The target is a gamma-soluble NSF attachment protein from flowering plants.

Target sequence: MASSSADPEKLMAKADKLTKLSFTRWNADWKSATALYEQAAIAYRFRKDNEKAKDAFEKASKGQEMISSPWDAAKHMENAGALAKELGLWNEVSDFYRRASEFYRECGRSQPASDALAKGASALEDKAPEEATKLYDDACTLLEEDGKEQMAFDLYRAAASLYVKLEKVLGCRCIPFKTWFSC

Starting nanobody, numbered sequentially along the chain: QVQLQESGGGLVQAGDSLRLSCAASGRTFSIKGMGWFRQAPGKEREFVAASYEDIIYADSVKGRFTISRNNAKNTVYLQMNSLKPEDTAVYYCVALAEERIRGSSVSYSIIYWGQGTQVTVSS

Predicted starting complex, target first:
Amino acid sequence: MASSSADPEKLMAKADKLTKLSFTRWNADWKSATALYEQAAIAYRFRKDNEKAKDAFEKASKGQEMISSPWDAAKHMENAGALAKELGLWNEVSDFYRRASEFYRECGRSQPASDALAKGASALEDKAPEEATKLYDDACTLLEEDGKEQMAFDLYRAAASLYVKLEKVLGCRCIPFKTWFSC
Amino acid sequence: QVQLQESGGGLVQAGDSLRLSCAASGRTFSIKGMGWFRQAPGKEREFVAASYEDIIYADSVKGRFTISRNNAKNTVYLQMNSLKPEDTAVYYCVALAEERIRGSSVSYSIIYWGQGTQVTVSS
């Protein structure tokens, strides 16, 4: 197979060495390490090693954060979140998509931040429905804070069956009927 | 996540002693070691001493400087005896930490730096 020329274990070990600190190595080379973590993540995913691919994406996200690249850090967190879903690690799904949203907010981008939370919520609907509503609430709140109340309403409508099933109301100020009347 | 506060710097004469302190606050549970670096005018930052798994000293300060700590206060000390003019520098407290990515078993290492405290040794 063409991708078998990359040994992701060696890539991970080299990257870990570049970022392990001590009092004799007190500067990490995150730029070089991040590139290696990204290559390892891709190789692990191709090999269907989802657990190791997830870990590599987590380290790649940290590396992008350390070199002040929050957009790519968010993208890697979303990849890690999708892998966590495949692995049934529901707490990680929630945490990783929340982290992606935080990184998108650092970029000044409320729409991608809300979309990340909604992706996490969708991934959790079957196995962690109460956490899914918390993520949908937060996604709607982000949109409301940015003045995008119609989009918040549309997101709630898309998730409405989940809220009804749990006998919950939307946790933001945009109750659908009231919002339409008030706006 | 970890804040470091140095104190105890000042102006002294050659042969005098001085004691530096550094208190850590914030997420101190992740700290694996604390230590000191220094930077003299026009020179690169250099290692002085650390309390990690072992206690380690730079050769230039062995026998004159002693590092110790108070675990209850998350504080490291540097006792500097027999000071020389060449010890003049800004002294930086450092903390070596291992931190987890939130919600994960994946960890990374990081060094936190203090603001520095001036030590001046006149002849």
């Amino acid at each position: 197979m063409a991708s078998s020329s990359a040994d992701p274990e060696k890539l991970m070990a080299k990257a870990d060495k570049l970022t392990k600190l001590s009092f004799t190595r007190w500067n990490a080379d995150w730029k070089s390490a991040t590139a290696l973590y990204e290559q390892a993540a891709i190789a692990y995913r191709f090999r269907k090693d989802n657990e190791k691919a997830k870990d590599a994406f987590e380290k790649a996200s940290k590396g992008q954060e350390m070199i002040s690249s929050p957009w790519d850090a968010a993208k890697h967190m979303e990849n890690a979140g999708a892998l966590a879903k495949e692995l049934g690690l529901w707490n990680e799904v929630s945490d990783f998509y929340r982290r992606a949203s935080e990184f998108y907010r650092e970029c000044g981008r409320s729409q991608p931040a809300s979309d990340a939370l909604a992706k996490g919520a969708s991934a959790l609907e079957d196995k962690a429905p109460e956490e899914a509503t918390k993520l949908y609430d937060d996604a709607c709140t982000l949109l409301e804070e940015d003045g995008k109340e119609q989009m918040a309403f549309d997101l709630y409508r898309a998730a409405a069956s989940l809220y009804v099933k749990l006998e919950k109301v939307l946790g933001c100020r945009c109750i659908p009927f009231k919002t339409w009347f008030s706006c | 996540q970890v804040q470091l506060q140095e104190s105890g710097g000042g102006l002294v004469q050659a042969g005098d002693s001085l004691r530096l302190s550094c208190a850590a606050s914030g997420r101190t549970f992740s700290i694996k070691g604390m230590g000191w670096f220094r930077q003299a005018p026009g020179k690169e930052r250099e290692f002085v001493a650390a309390s990690y798994e072992d206690i380690i000293y730079a050769d230039s300060v062995k026998g004159r400087f002693t590092i110790s700590r108070n675990n209850a206060k998350n504080t490291v000390y540097l006792q500097m005896n027999s000071l020389k003019p060449e010890d003049t520098a800004v002294y930086y407290c450092v903390a070596l930490a291992e931190e987890r990515i939130r919600g994960s078993s994946v960890s990374y290492s990081i060094i936190y730096w203090g603001q520095g405290t001036q030590v001046t040794v006149s002849s």

All structures and binding effects here are model predictions, not experimental findings.

Would Y52D+V106L be considered an affinity-maturing change? Yes, it matures predicted affinity over the starting design and becomes the reference. In CDR3, L106 lies against target D55, E58 and K59, as valine did, and its longer reach may better cover the carbon stems of those charged side chains. In CDR2, D52 keeps tyrosine's contact with target F23. Neither mutation can be credited alone.

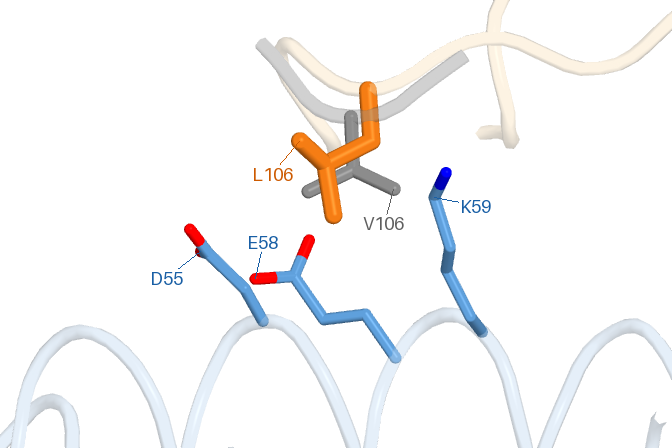
V106L beside target D55, E58 and K59, with the old side chain gray, the new one orange and target residues blue. Here and below, any dashes link polar atoms that lie close in one sampled model; the text follows the consensus of the predictions, so the two can differ.

Is the claim that L106F+I110L makes a better binder one to agree with? No, it is predicted to bind far worse, and the reference stays. The mutant has no reliable docked position, so its contacts cannot be read. Binder I110 only grazes target L21 in the reference, which makes the rigid ring replacing the well-packed L106 the likelier culprit.

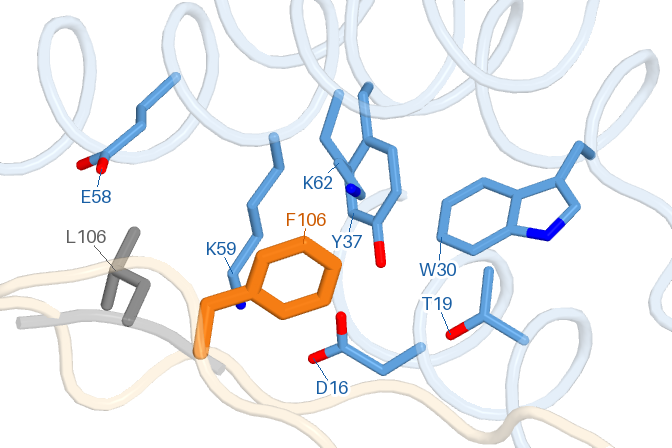
L106F with target W30, E58, K59 and K62.

After L106Y+Y108F, does the binder hold the target more or less avidly? Far less avidly, by prediction. Binder Y106 hydrogen-bonds to target D55 and touches K59, but loses E58. Stripped of its hydroxyl, binder F108 still rests on target K62 but gives up the hydrogen bond to it and the packing on W30. The new bond apparently cannot repay these losses.

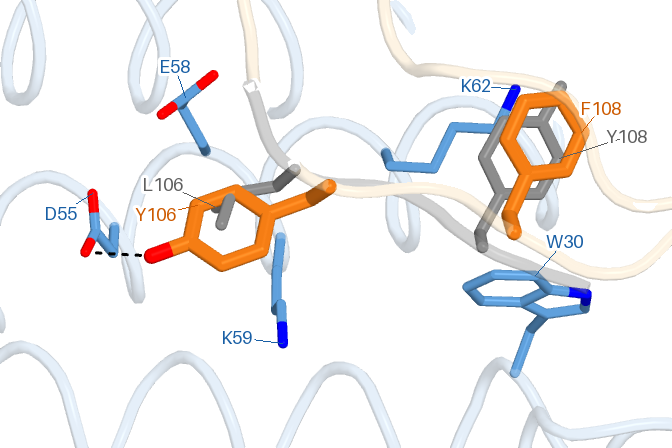
L106Y+Y108F with target W30, D55, E58, K59 and K62.

In deciding what to keep, should we expect L96V+G103W to bind worse than the reference? Yes, far worse. Binder W103 replaces a lightly touching glycine, packs against target E58, E92, D95 and F96, and hydrogen-bonds to E58 and D95. But the pose shifts, the shorter binder V96 no longer reaches target L21, and binder V94 leaves target F23. The new contacts may come at the expense of the hydrophobic patch.

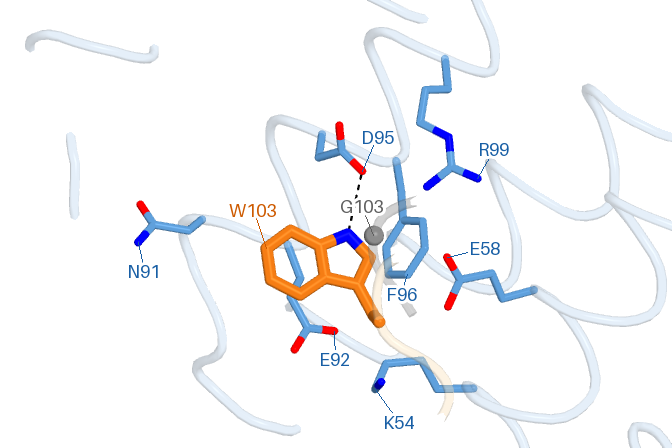
G103W with target E58, E92, D95 and F96, the old binder overlaid on the new pose.

Assuming L106Y+Y108R were built, would it beat the reference? Probably not; it is predicted to fall far short, and no dependable pose emerges. Arginine would exchange the ring lying on target W30 for a positive charge near target K62, a plausible penalty on top of another aromatic at binder 106.

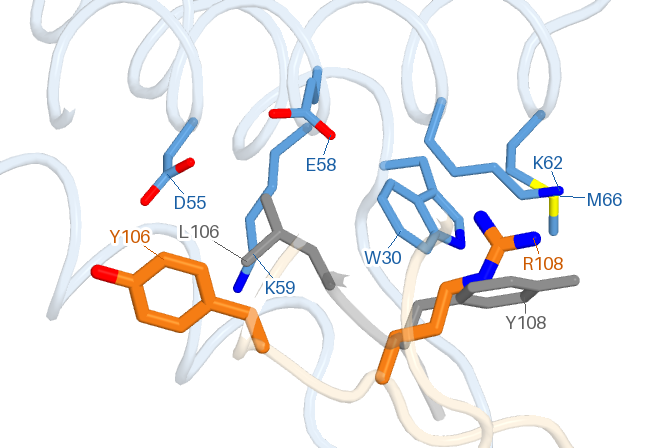
L106Y+Y108R overlaid on the reference pose, with target W30, D55, E58, K59 and K62.

Will G33Q+A50L let the binder engage the target more strongly? No, far less strongly in the model, which cannot place the mutant with confidence. In the reference, A50 of CDR2 sits against target F23, while G33 of CDR1 just brushes it. Enlarging both may crowd the ring's pocket.

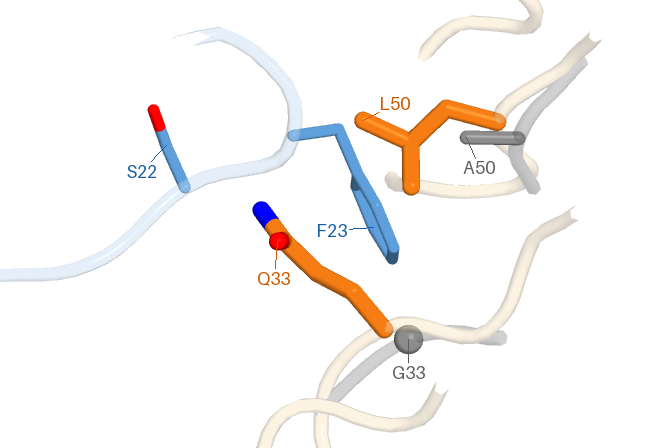
G33Q+A50L overlaid on the reference pose, with target S22 and F23.

Does V94A+I110V count as affinity maturation? Yes, predicted affinity rises, and this mutant becomes the reference. Binder A94 now only skims target F23, while framework F37 gains packing on that ring. Binder V110, like isoleucine, hardly meets target L21. Trimming position 94 may let F23 settle against the framework, though the two effects are not separated.

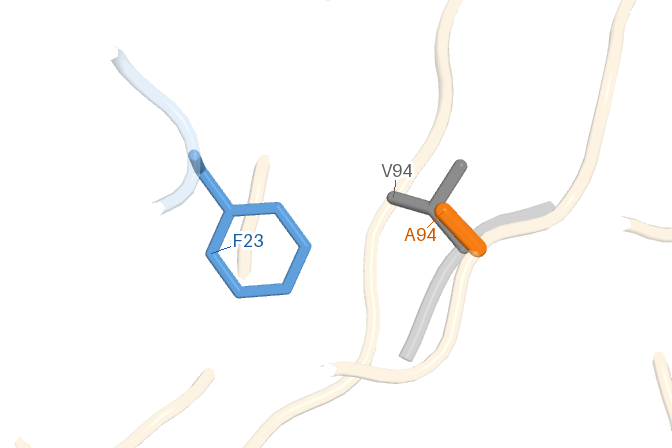
V94A beside target F23.

Suppose someone calls E99D+I111M a better binder than the reference: should we agree? Yes, it is predicted to bind better, and both mutations carry forward. Binder 99 has no lasting target contact with either acid. Binder M111 keeps target W26 and trades L21 for F23. A flexible methionine may fit well against the two aromatic rings, although an indirect effect of D99 on CDR3 remains possible.

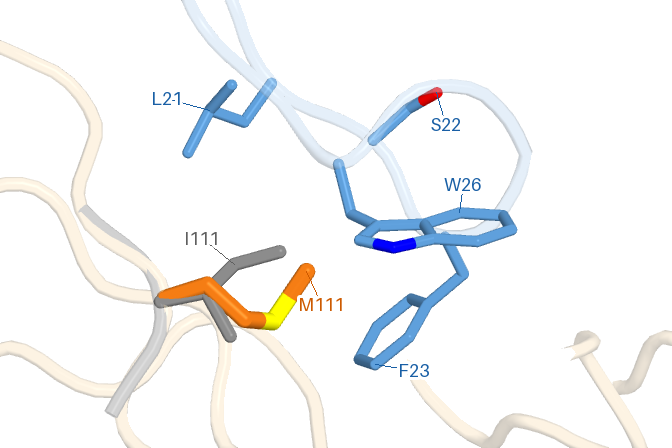
I111M with target L21, F23 and W26.

With S104P+L106D, is the target bound more or less avidly? Far less avidly, the model suggests. Proline cannot supply binder S104's hydrogen bond to target E58. Binder D106 forms a salt bridge with target K59, but loses packing on D55 and E58 and comes near target D16, a like charge. Binder R102's salt bridge to target E102 also disappears, so one new charge pair accompanies several losses.

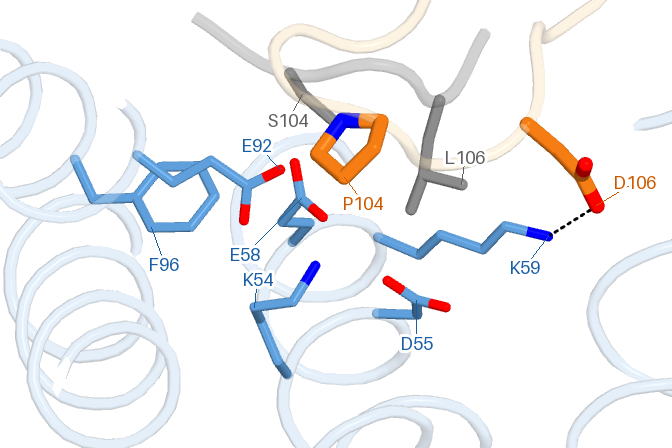
S104P+L106D with target D55, E58 and K59.

Should S104M+Y108E be set aside as a weaker binder than the reference? Yes, it is computed to be far weaker. Glutamate might seem a natural partner for target K62, yet binder E108 holds no steady contact at all. Binder M104 lies on target K59 and K62, without serine's hydrogen bond to E58. Binder I101, L106 and S109 each lose a contact too, suggesting a wider loosening of CDR3.

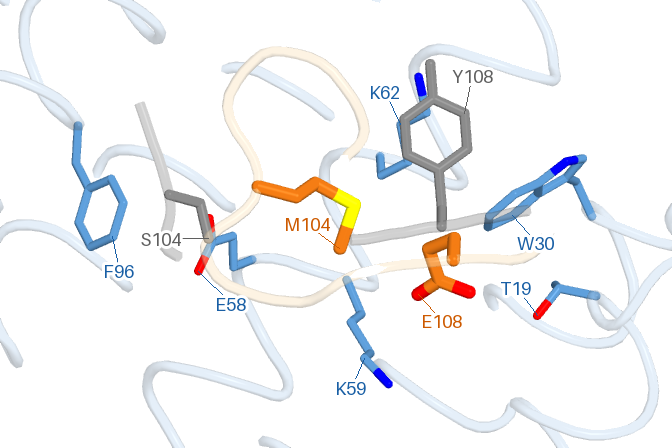
S104M+Y108E with target W30, E58, K59 and K62.

If G103L+V110R were made, would it outdo the reference? Probably not; predicted binding is worse. Binder L103 packs on target D95, and binder R102 gains a salt bridge to that aspartate, while binder I101 moves from target K59 to E58. Binder R110 remains at the fringe of target L21. These contacts do not clearly explain the decline.

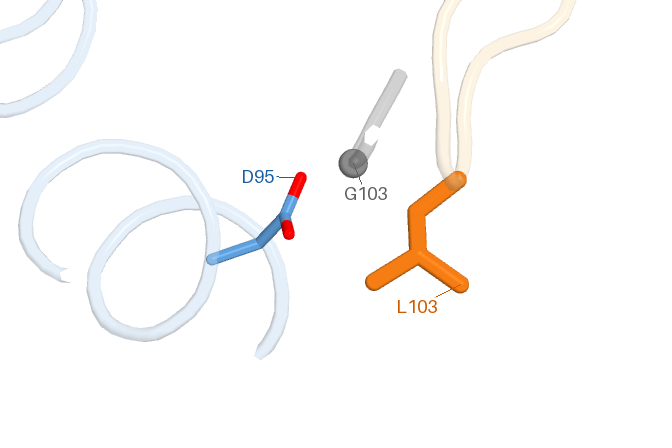
G103L beside target D95.

Will L96Y+R102N give a stronger grip on the target? No, a far weaker one is predicted. Binder Y96 keeps leucine's contacts with target L21 and F23. Binder N102 makes a backbone hydrogen bond with target R99 and removes the like-charge pairing there, but forfeits arginine's packing on R99 and its salt bridge to target E102. That bridge may outweigh the repulsion, although the bulkier Y96 could also be costly.

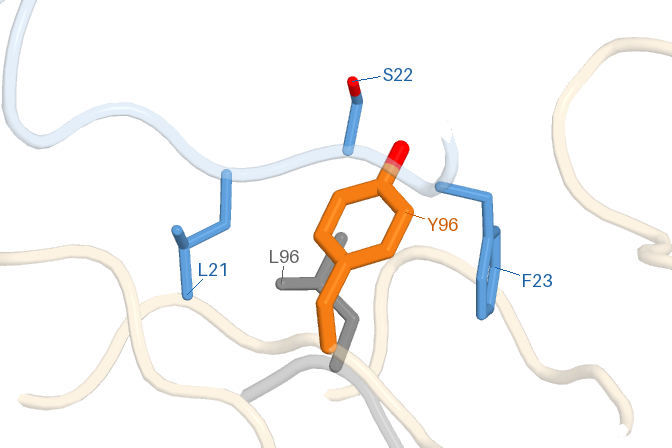
L96Y with target L21, S22 and F23.

Would G33R+G103P mature the binder's affinity? No, predicted affinity stays about flat, and the reference is kept. Where the glycines made only glancing contact, binder R33 packs on target F23, and binder P103 on target M77, D95, F96 and R99. More contact need not mean better binding. Still, position 33 can evidently take a long side chain, which points toward A50L in the earlier G33Q+A50L loss.

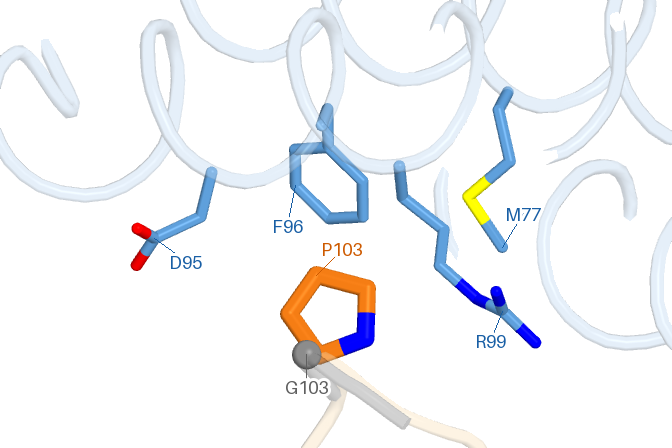
G103P with target M77, D95, F96 and R99.

Would you agree that D52G+Y108F binds better than the reference? The prediction disagrees: it binds far worse, with no trustworthy pose. Binder D52 has only marginal contact with target F23 in the reference, whereas Y108F again removes the hydroxyl that bonds to target K62. That bond is the natural suspect, though glycine could also loosen CDR2.

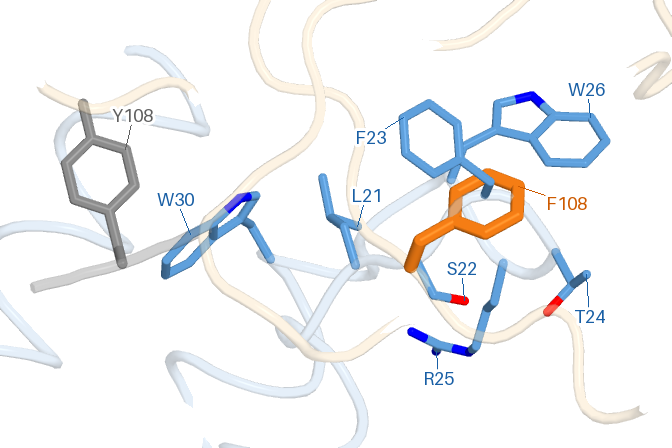
Y108F overlaid on the reference pose, with target F23, W26 and W30.

Does I101V+S109T leave the binder more or less avid for its target? Far less avid, according to the model. Binder V101 loses isoleucine's packing on target K59 and K62 and merely brushes R99. Binder T109 hydrogen-bonds to the backbone of target T19 and L21, but no longer packs on K20, and binder E98 loses its salt bridge to that lysine. Even single methyl groups appear able to rearrange this loop.

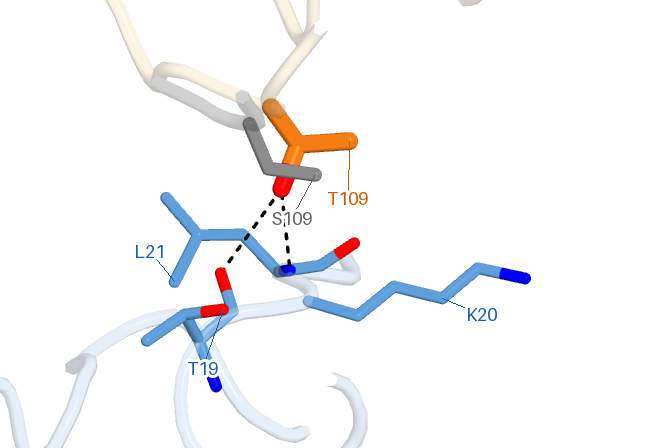
S109T with target T19, K20 and L21.

When choosing designs, should we expect A94D+I101N to bind worse than the reference? Yes, far worse. Binder D94 presses on target F23, placing a charge in a hydrophobic pocket where shedding water is probably costly. Binder N101 leaves target K59 and K62 for R99, and binder R102 loses its contacts with target R99 and E102. Either mutation could be responsible.

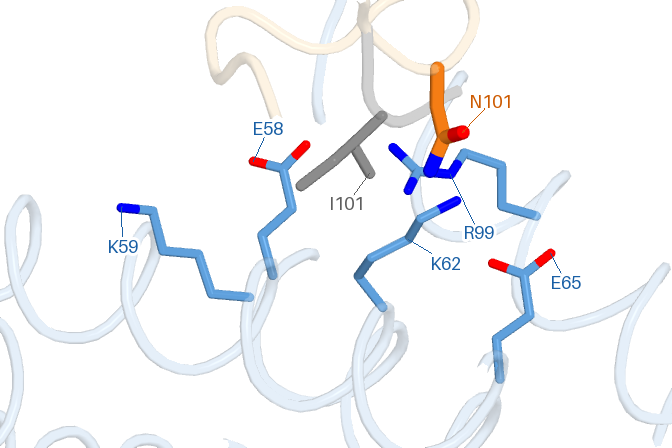
I101N with target K59, K62 and R99.

The best design carries Y52D+V94A+E99D+V106L+I110V+I111M. It has a confidently modelled interface and is predicted to bind far better than the start.

Final sequence: QVQLQESGGGLVQAGDSLRLSCAASGRTFSIKGMGWFRQAPGKEREFVAASDEDIIYADSVKGRFTISRNNAKNTVYLQMNSLKPEDTAVYYCAALAEDRIRGSSLSYSVMYWGQGTQVTVSS

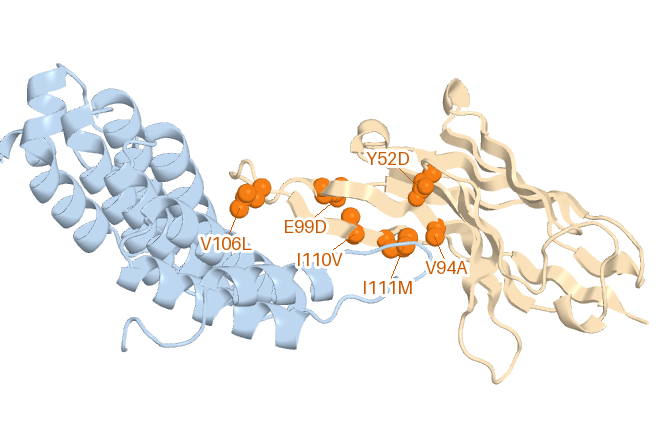
The final complex, with the target pale blue, the binder pale orange and side chains that differ from the start as orange spheres.

What, then, does this target want? Because mutations came in pairs, each preference is an inference. The predictions favor a hydrophobic cradle for target L21, F23 and W26, built from binder F37, F47, L96, M111 and W113, with small alanines at 50 and 94.

Along the target's charged helical surface, they favor aliphatic binder side chains, I101 and L106, lying on K62, K59, E58 and D55. Specific polar partners complete the fit: binder Y108 for target W30 and K62, S104 for target E58, R102 for target E102, E98 for target K20, and S109 for the target's L21 backbone.

They disfavor rings or aspartate at binder 106, replacing Y108, shortening I101, resizing L96, large side chains at 103, and bulk at 50 or charge at 94 beside target F23.